Student: The target is a carrier domain-containing protein from Actinomycetes: MNERVSEPVSLRVSAEQAEADIADVLFAEVADLDGQADLRDQGMDSVRVMELVERWRSAGVENLDYPALAEDQRLTRWLAVLAELQSPTDGADVPTG

The starting nanobody, numbered sequentially, is: QVQLQESGGGLVQAGSSLRLACAATGSVFNIDVMGWYRQAPGKQRGMVAIIGSDGRTKYADSVKGRFTISRDNAKNTVYLQMNSLKPEDTATYYCHAYEQSKRDGEWRRGNYWGQGTQVTVSS

Predicted structure:
């Protein structure tokens, strides 16, 4: 099983974990998520987004905030946002508190 | 289009309180989430608190028990009551609002930001 980043970096929230979390808050299975569709058309709402922000910040993505997810609510975009915030390059987005 | 106007910042001594307010005006339809964020020099913007239209709140750990977010849905206004202020609370505080809307079958970008208000806490 390979990491989803280009470097051997330990992600605090992997793409696979993020997909599982999204499916969980929607009461769905990962296989039922449409990566190209807006999550709001699949039942995502502000309460669920607020919960995901808290969950992923608690898991160590401390620079994540609500506007970052609200900007574009497609699954593939959220995975990209999480990957970018956890990038080891420049290190600017990794203040763990 | 939505415009956000912050007020209530200032210079205060440690242990003091301040109350920030932010009103959303313009073509407002349905503001789903409002919140406060802060950025100090040399740091990334950080969440302080957010509040949904149903009144549910989330807080950064560093402000829990000291700060209280509230909103008046009829006025589309969010407030941040900041008690027991510390020098590390010094930052520019930004209001944020998210409005959920769909146009021609497509979800619109709905993030709106204020210009910021300075809060400075001296020891």
């Amino acid at each position: 099983m390979n990491e989803r980043v280009s470097e051997p970096v330990s992600l605090r929230v992997s793409a696979e974990q993020a997909e599982a979390d999204i499916a969980d808050v929607l009461f769905a299975e990962v296989a039922d998520l449409d990566g190209q569709a807006d999550l709001r058309d699949q039942g995502m709402d502000s309460v669920r987004v607020m919960e995901l922000v808290e969950r992923w910040r608690s898991a160590g993505v401390e620079n994540l905030d609500y506007p970052a997810l609200a900007e574009d609510q497609r699954l593939t975009r959220w995975l990209a946002v999480l990957a970018e915030l956890q990038s080891p390059t420049d290190g600017a987005d990794v203040p763990t508190g | 289009q939505v415009q956000l106007q912050e007020s209530g910042g200032g210079l205060v001594q440690a242990g003091s309180s301040l109350r920030l307010a932010c009103a959303a005006t313009g073509s407002v339809f349905n503001i789903d989430v409002m919140g406060w964020y802060r950025q100090a020099p040399g740091k990334q913007r950080g969440m302080v608190a957010i509040i949904g239209s149903d009144g549910r709140t989330k807080y950064a750990d560093s402000v829990k028990g000291r700060f209280t977010i509230s909103r008046d849905n009829a006025k589309n206004t969010v407030y941040l009551q900041m008690n027991s202020l510390k020098p590390e609370d010094t930052a520019t505080y930004y209001c944020h609002a998210y409005e959920q809307s769909k146009r021609d079958g497509e979800w619109r970008r709905g993030n709106y930001w204020g210009q910021g208000t300075q809060v400075t806490v001296s020891s």

Tutor: All structures and outcomes here are computed, and none rests on measured binding.

Student: The first round combines Asp32Gly, Gly52Pro, Lys58Glu and Asn111Ala. Binder Asp32 hydrogen-bonds to target Ser46, Gly52 grazes target Met50, Lys58 salt-bridges target Glu54, and Asn111 hydrogen-bonds to target Pro67 and Glu71. Better, worse or a tie?

Tutor: Far worse, by prediction, with no reliable pose. Removing hydrogen bonds, stiffening CDR2 and putting an acid opposite target Glu54 could all contribute. The starting design remains the template.

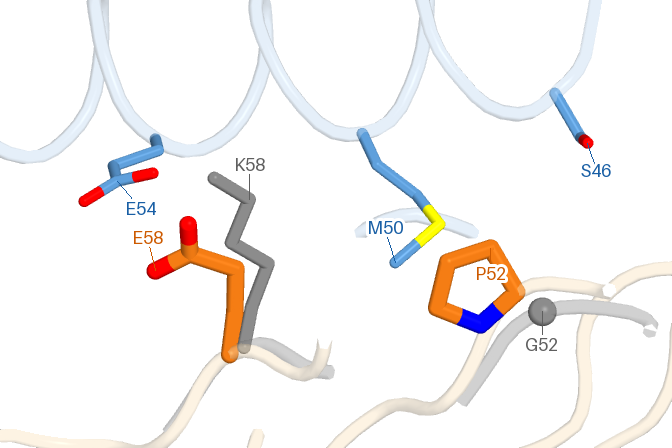
Lys58Glu and Gly52Pro laid onto the earlier pose near target Ser46, Met50 and Glu54, with old side chains gray, new ones orange and target residues blue. Here and below, any dashes link polar atoms that lie close in one sampled model; some don't hold up in repeat predictions, and the text doesn't count them.

Student: Binder Arg56 rests on target Val47, and Arg109 salt-bridges target Glu71. How would Arg56Lys with Arg109Tyr fare?

Tutor: Likely far worse than the template, again without a dependable pose. Losing the charge pair may matter here, but the two mutations cannot be separated.

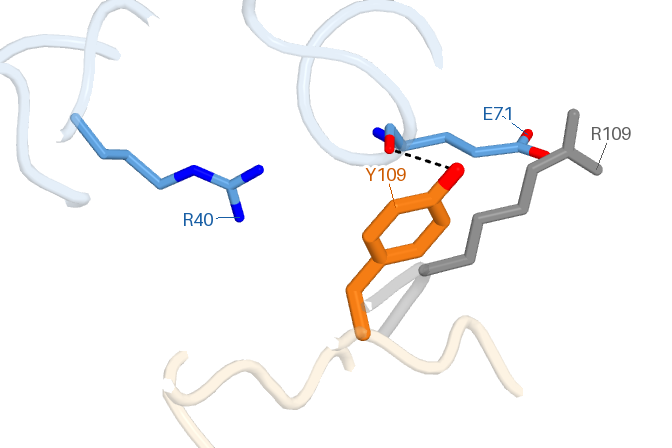
Arg109Tyr with target Arg40 and Glu71.

Student: In CDR3, Trp107 lies against target Asp38, Arg40 and Asp41, while Arg108 brushes target Arg40. What do Trp107Tyr and Arg108Asp do to affinity?

Tutor: They are predicted to lower it. Tyr107 keeps a hydrogen bond to target Asp41 but no longer packs against it, and Asp108 finds no steady partner. The smaller ring may cover this patch less well.

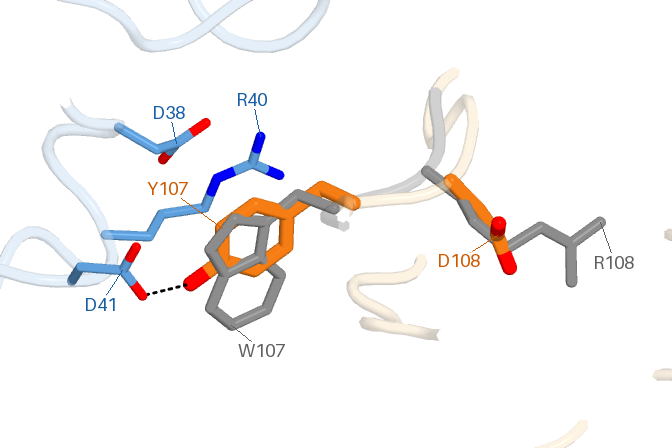
Trp107Tyr and Arg108Asp with target Asp38, Arg40 and Asp41.

Student: How would you tag Lys58Trp with His96Leu? Binder Lys58 contacts target Met50 and Glu54, and His96 sits against target Pro67.

Tutor: Far worse in the model, and the pose shifts. Trp58 keeps only target Met50, while Leu96 hardly reaches target Pro67. A bulky ring at 58 and a lost ring at 96 could both spoil the fit.

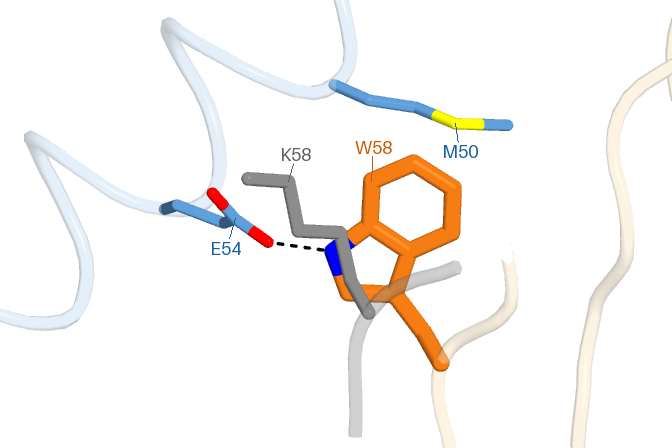
Lys58Trp with target Met50 and Glu54.

Student: Binder Lys102 salt-bridges target Asp41, and Asn111 bonds to target Glu71 and the Pro67 backbone. What if the binder carried Lys102Arg and Asn111Arg?

Tutor: It would likely do far worse, and no trustworthy pose emerges. Arginine suits these acidic neighbours in charge, but may be too large at 111.

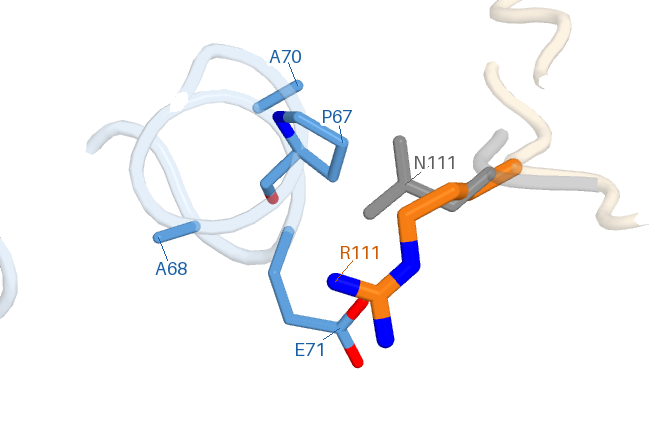
Asn111Arg laid onto the earlier pose near target Pro67, Ala70 and Glu71.

Student: Tell me what Lys58Leu and Asn111Ser do to affinity. At stake are the salt bridge to target Glu54 and the hydrogen bonds to target Pro67 and Glu71.

Tutor: They raise predicted affinity, and this becomes the template. Leu58 nestles against target Val53 and Glu54, Ser111 has no steady contact, and binder Gln100 gains a hydrogen bond to target Arg40. Nonpolar packing on the helix plausibly outweighs an exposed salt bridge, though neither mutation is isolated.

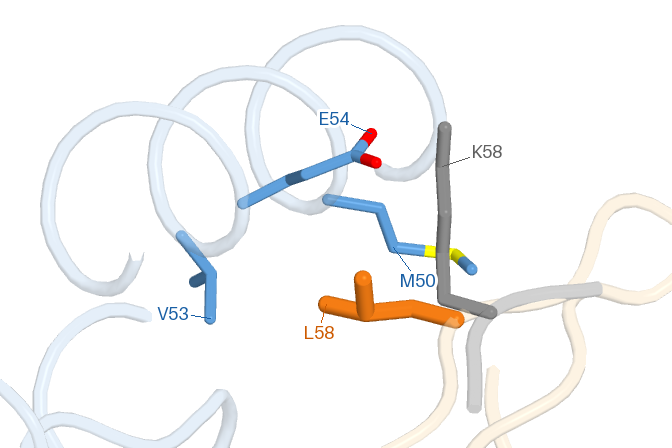
Lys58Leu with target Met50, Val53 and Glu54.

Student: Next come Asp32Glu, Ile50Gly and Arg56Lys. Binder Asp32 bonds to target Ser46, Ile50 presses on target Met50 and Tyr66, and Arg56 on target Val47 and Met50. Your verdict?

Tutor: Predicted far worse, in a different pose. Glu32 touches target Ser46 without the bond, and Gly50 and Lys56 only skim the surface. Stripping away the isoleucine probably leaves a hydrophobic patch uncovered.

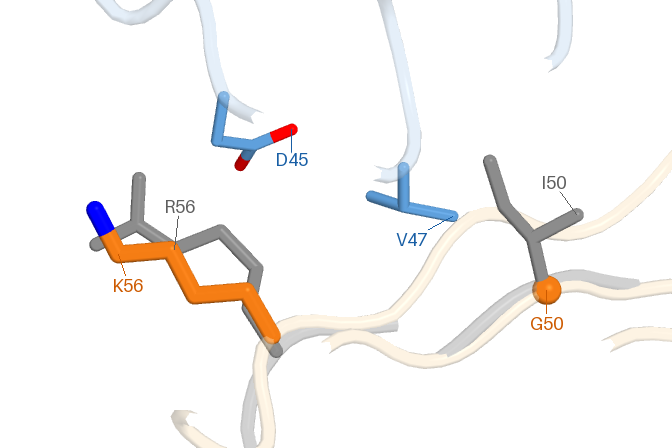
Arg56Lys and Ile50Gly near target Asp45 and Val47, with the old binder laid onto the new pose.

Student: Binder Tyr98 contacts target Tyr66 and Ala70, Gln100 hydrogen-bonds to target Arg40, and Ser101 has no steady partner. How would Tyr98His, Gln100Asp and Ser101Tyr compare?

Tutor: Likely better, so all three enter the template. His98 keeps the packing despite losing a hydrogen bond to the target backbone, Asp100 salt-bridges target Arg40, and Tyr101 stays free. Binder Arg56 also gains a salt bridge to target Glu54. The added charge pairs are a plausible explanation.

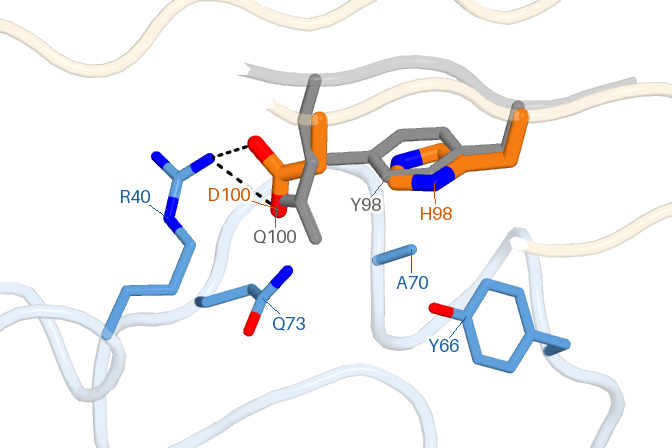
Tyr98His and Gln100Asp with target Arg40, Tyr66, Ala70 and Gln73.

Student: What do Thr57Ala and His98Leu do to binding? Binder Thr57 grazes target Met50, and His98 lies on target Tyr66 and Ala70.

Tutor: They weaken it greatly, by prediction. Ala57 still grazes the methionine, but Leu98 loses target Ala70, and binder His96 loses its packing on target Pro67. Position 98 seems to favor a flat ring, as tyrosine and histidine both provide.

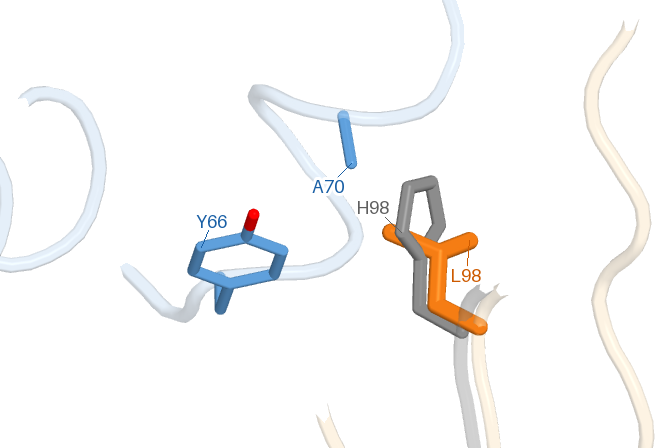
His98Leu with target Tyr66 and Ala70.

Student: Binder Asp32 now rests on target Ser46, and Ile50 on target Met50 and Tyr66. Is Asp32Tyr with Ile50Val better, worse or level?

Tutor: Far worse in the model. Tyr32 still meets target Ser46, but Val50 hardly reaches either partner. As with glycine, shortening position 50 appears costly, although the tyrosine may share the blame.

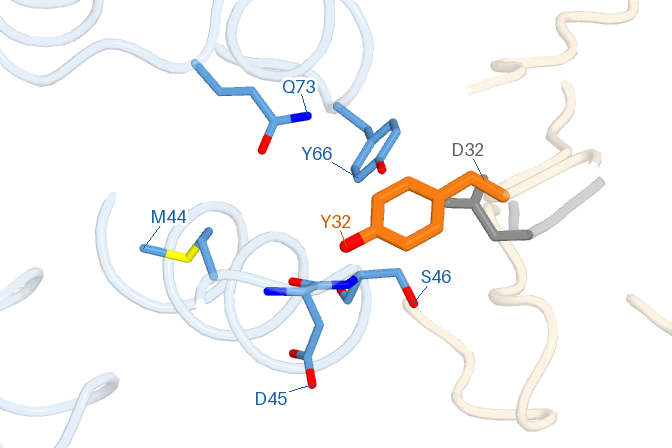
Asp32Tyr with target Asp45, Ser46 and Tyr66.

Student: Suppose the binder carried Asp54Asn, Arg56Lys, Arg103Val and Arg109Tyr. Asp54 brushes target Val47, Arg56 salt-bridges target Glu51 and Glu54, Arg103 is free, and Arg109 leans on target Glu71.

Tutor: It would likely do better, and it becomes the template. Lys56 keeps both salt bridges, Tyr109 packs against target Glu71, and contacts at 54 and 103 are unchanged. Binder Ser111 gains a hydrogen bond to target Glu71, and the Arg108 backbone gains one to target Arg40.

Arg56Lys and Arg109Tyr also made up round two, so context matters. Here Arg109 has no salt bridge left to lose, which may make it easier to replace.

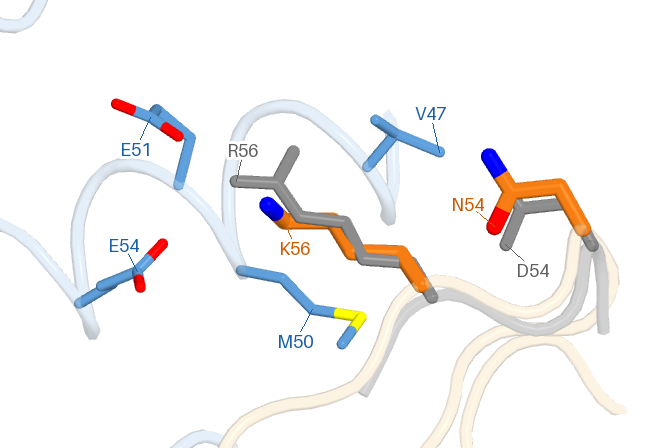
Arg56Lys and Asp54Asn with target Val47, Met50, Glu51 and Glu54.

Student: Binder Leu58 sits on target Val53 and Glu54, and Asp100 pairs with target Arg40. How does affinity respond to Leu58Phe and Asp100Tyr?

Tutor: It is predicted to fall sharply. Phe58 trades target Val53 for Met50, and binder Lys56 loses its bridge to target Glu54. Tyr100 hydrogen-bonds to target Arg40 and Gln73, but that apparently cannot offset the lost charge pairs and altered packing.

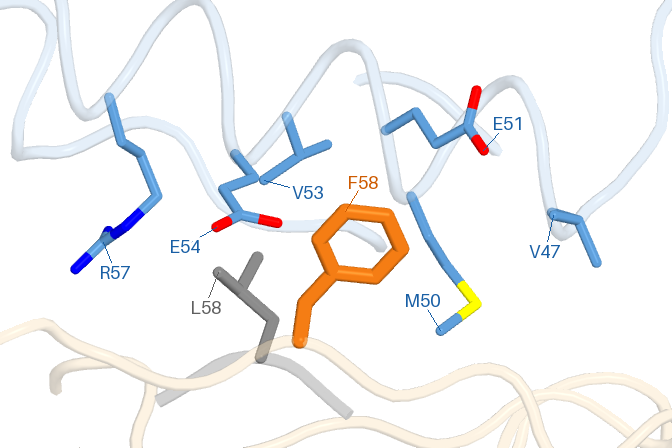
Leu58Phe with target Met50, Val53, Glu54 and Arg57.

Student: And your tag for Thr57Tyr with Leu58Ile? Binder Thr57 skims target Met50, while Leu58 covers target Val53 and Glu54.

Tutor: A predicted tie, so the template stays. Ile58 keeps both partners and adds target Met50, which Tyr57 only skims. Either medium-sized aliphatic side chain seems to fit at 58.

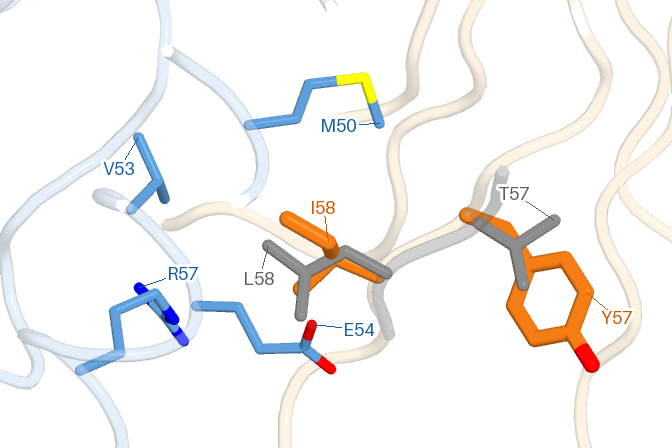
Leu58Ile and Thr57Tyr with target Met50, Val53, Glu54 and Arg57.

Student: How would Asp32Glu with Leu58Ala fare? The old residues touch target Ser46 and target Val53 and Glu54, respectively.

Tutor: Likely worse. Glu32 adds a hydrogen bond to target Ser46, but Ala58 loses target Val53, and the binder's Arg108 backbone bond disappears. Alanine is probably too short to cover the helix.

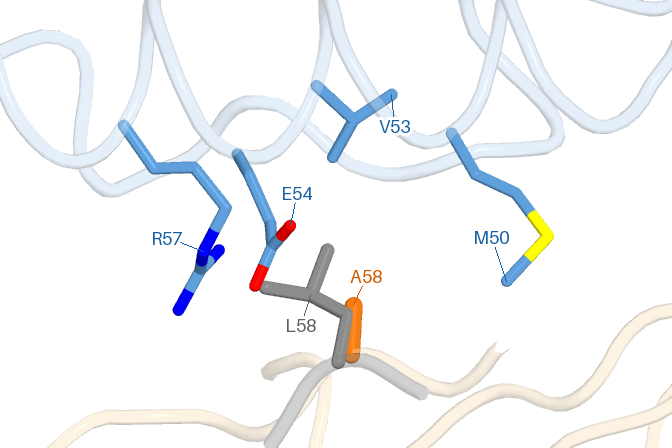
Leu58Ala with target Met50, Val53, Glu54 and Arg57.

Student: Binder Asp32 meets target Ser46, while Gly52 and Asn54 lightly touch target Met50 and Val47. What do Asp32Glu, Gly52Lys and Asn54Ser do to affinity?

Tutor: Expected affinity drops steeply, and no convincing pose remains. Glu32 allowed a pose in the previous round, so suspicion falls on CDR2, where a lysine at 52 may lack room.

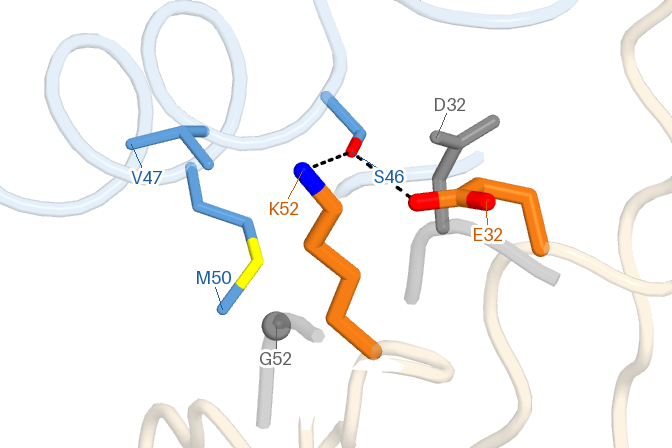
Gly52Lys and Asp32Glu with target Ser46, Val47 and Met50.

Student: Consider Gly52Ala, Leu58Ala, Asp104Gly and Tyr109Gly. Binder Gly52 grazes target Met50, Leu58 covers target Val53 and Glu54, Asp104 is free, and Tyr109 lies on target Glu71. Better, worse or tied?

Tutor: Worse, by prediction. Ala52 makes only glancing contacts and Gly104 stays free. Ala58 again loses target Val53, while Gly109 loses target Glu71, as does the hydrogen bond from binder Ser111. Reduced packing is a reasonable explanation.

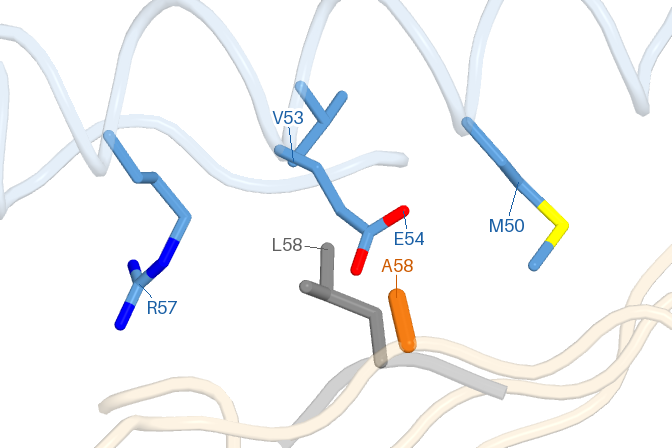
Leu58Ala with target Met50, Val53, Glu54 and Arg57.

Student: What if the binder carried Gly52Ser, Asp100Pro and Tyr109Trp? Gly52 borders target Met50, Asp100 salt-bridges target Arg40, and Tyr109 contacts target Glu71.

Tutor: It would likely be far worse. Trp109 keeps its contact, but Pro100 forfeits the salt bridge. Ser52 brushes target Ser46, Val47 and Met50, while binder Val33 loses target Met50 and Lys56 loses its bridge to target Glu54. Both lost charge pairs and crowding at 52 may contribute.

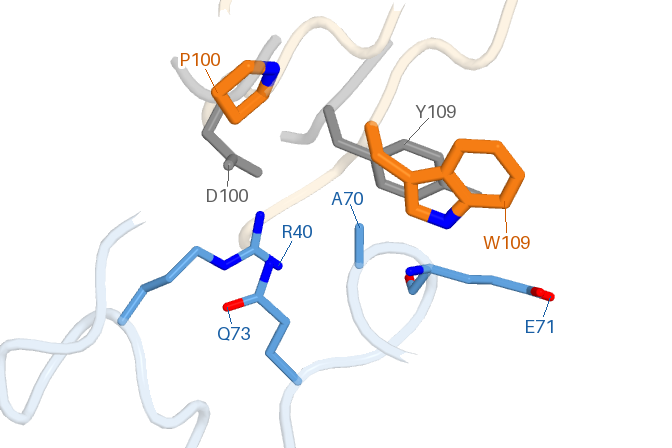
Tyr109Trp and Asp100Pro with target Arg40, Ala70, Glu71 and Gln73.

Student: Which design is best overall?

Tutor: The template from round eleven, predicted to be far better than the start, with a confidently modelled interface. It carries Asp54Asn, Arg56Lys, Lys58Leu, Tyr98His, Gln100Asp, Ser101Tyr, Arg103Val, Arg109Tyr and Asn111Ser: QVQLQESGGGLVQAGSSLRLACAATGSVFNIDVMGWYRQAPGKQRGMVAIIGSNGKTLYADSVKGRFTISRDNAKNTVYLQMNSLKPEDTATYYCHAHEDYKVDGEWRYGSYWGQGTQVTVSS

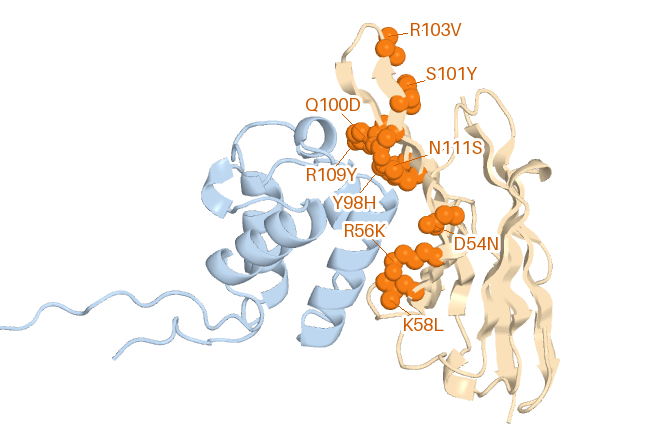
The final complex, with the target pale blue, the binder pale orange and side chains that differ from the start as orange spheres.

Student: What does this target want from a binder?

Tutor: The predictions favor a nonpolar centre flanked by matched charges. Binder Val33 and Ile50 cover target Met50 and Tyr66, leucine or isoleucine at 58 covers target Val53, and a ring at 98 meets target Tyr66 and Ala70. Binder Tyr37, His96 and Trp113 surround target Pro67.

Around that centre, they favor a positive residue at 56 for target Glu51 and Glu54, aspartate at 100 for target Arg40, and tryptophan at 107 by target Arg40 and Asp41. In the final context, binder Tyr109 and Ser111 suit target Glu71.

They argue against shrinking 50, replacing Gly52, putting aromatics or alanine at 58, and giving up the ring at 98 or the acid at 100. Every round combines mutations, so these preferences remain inferences.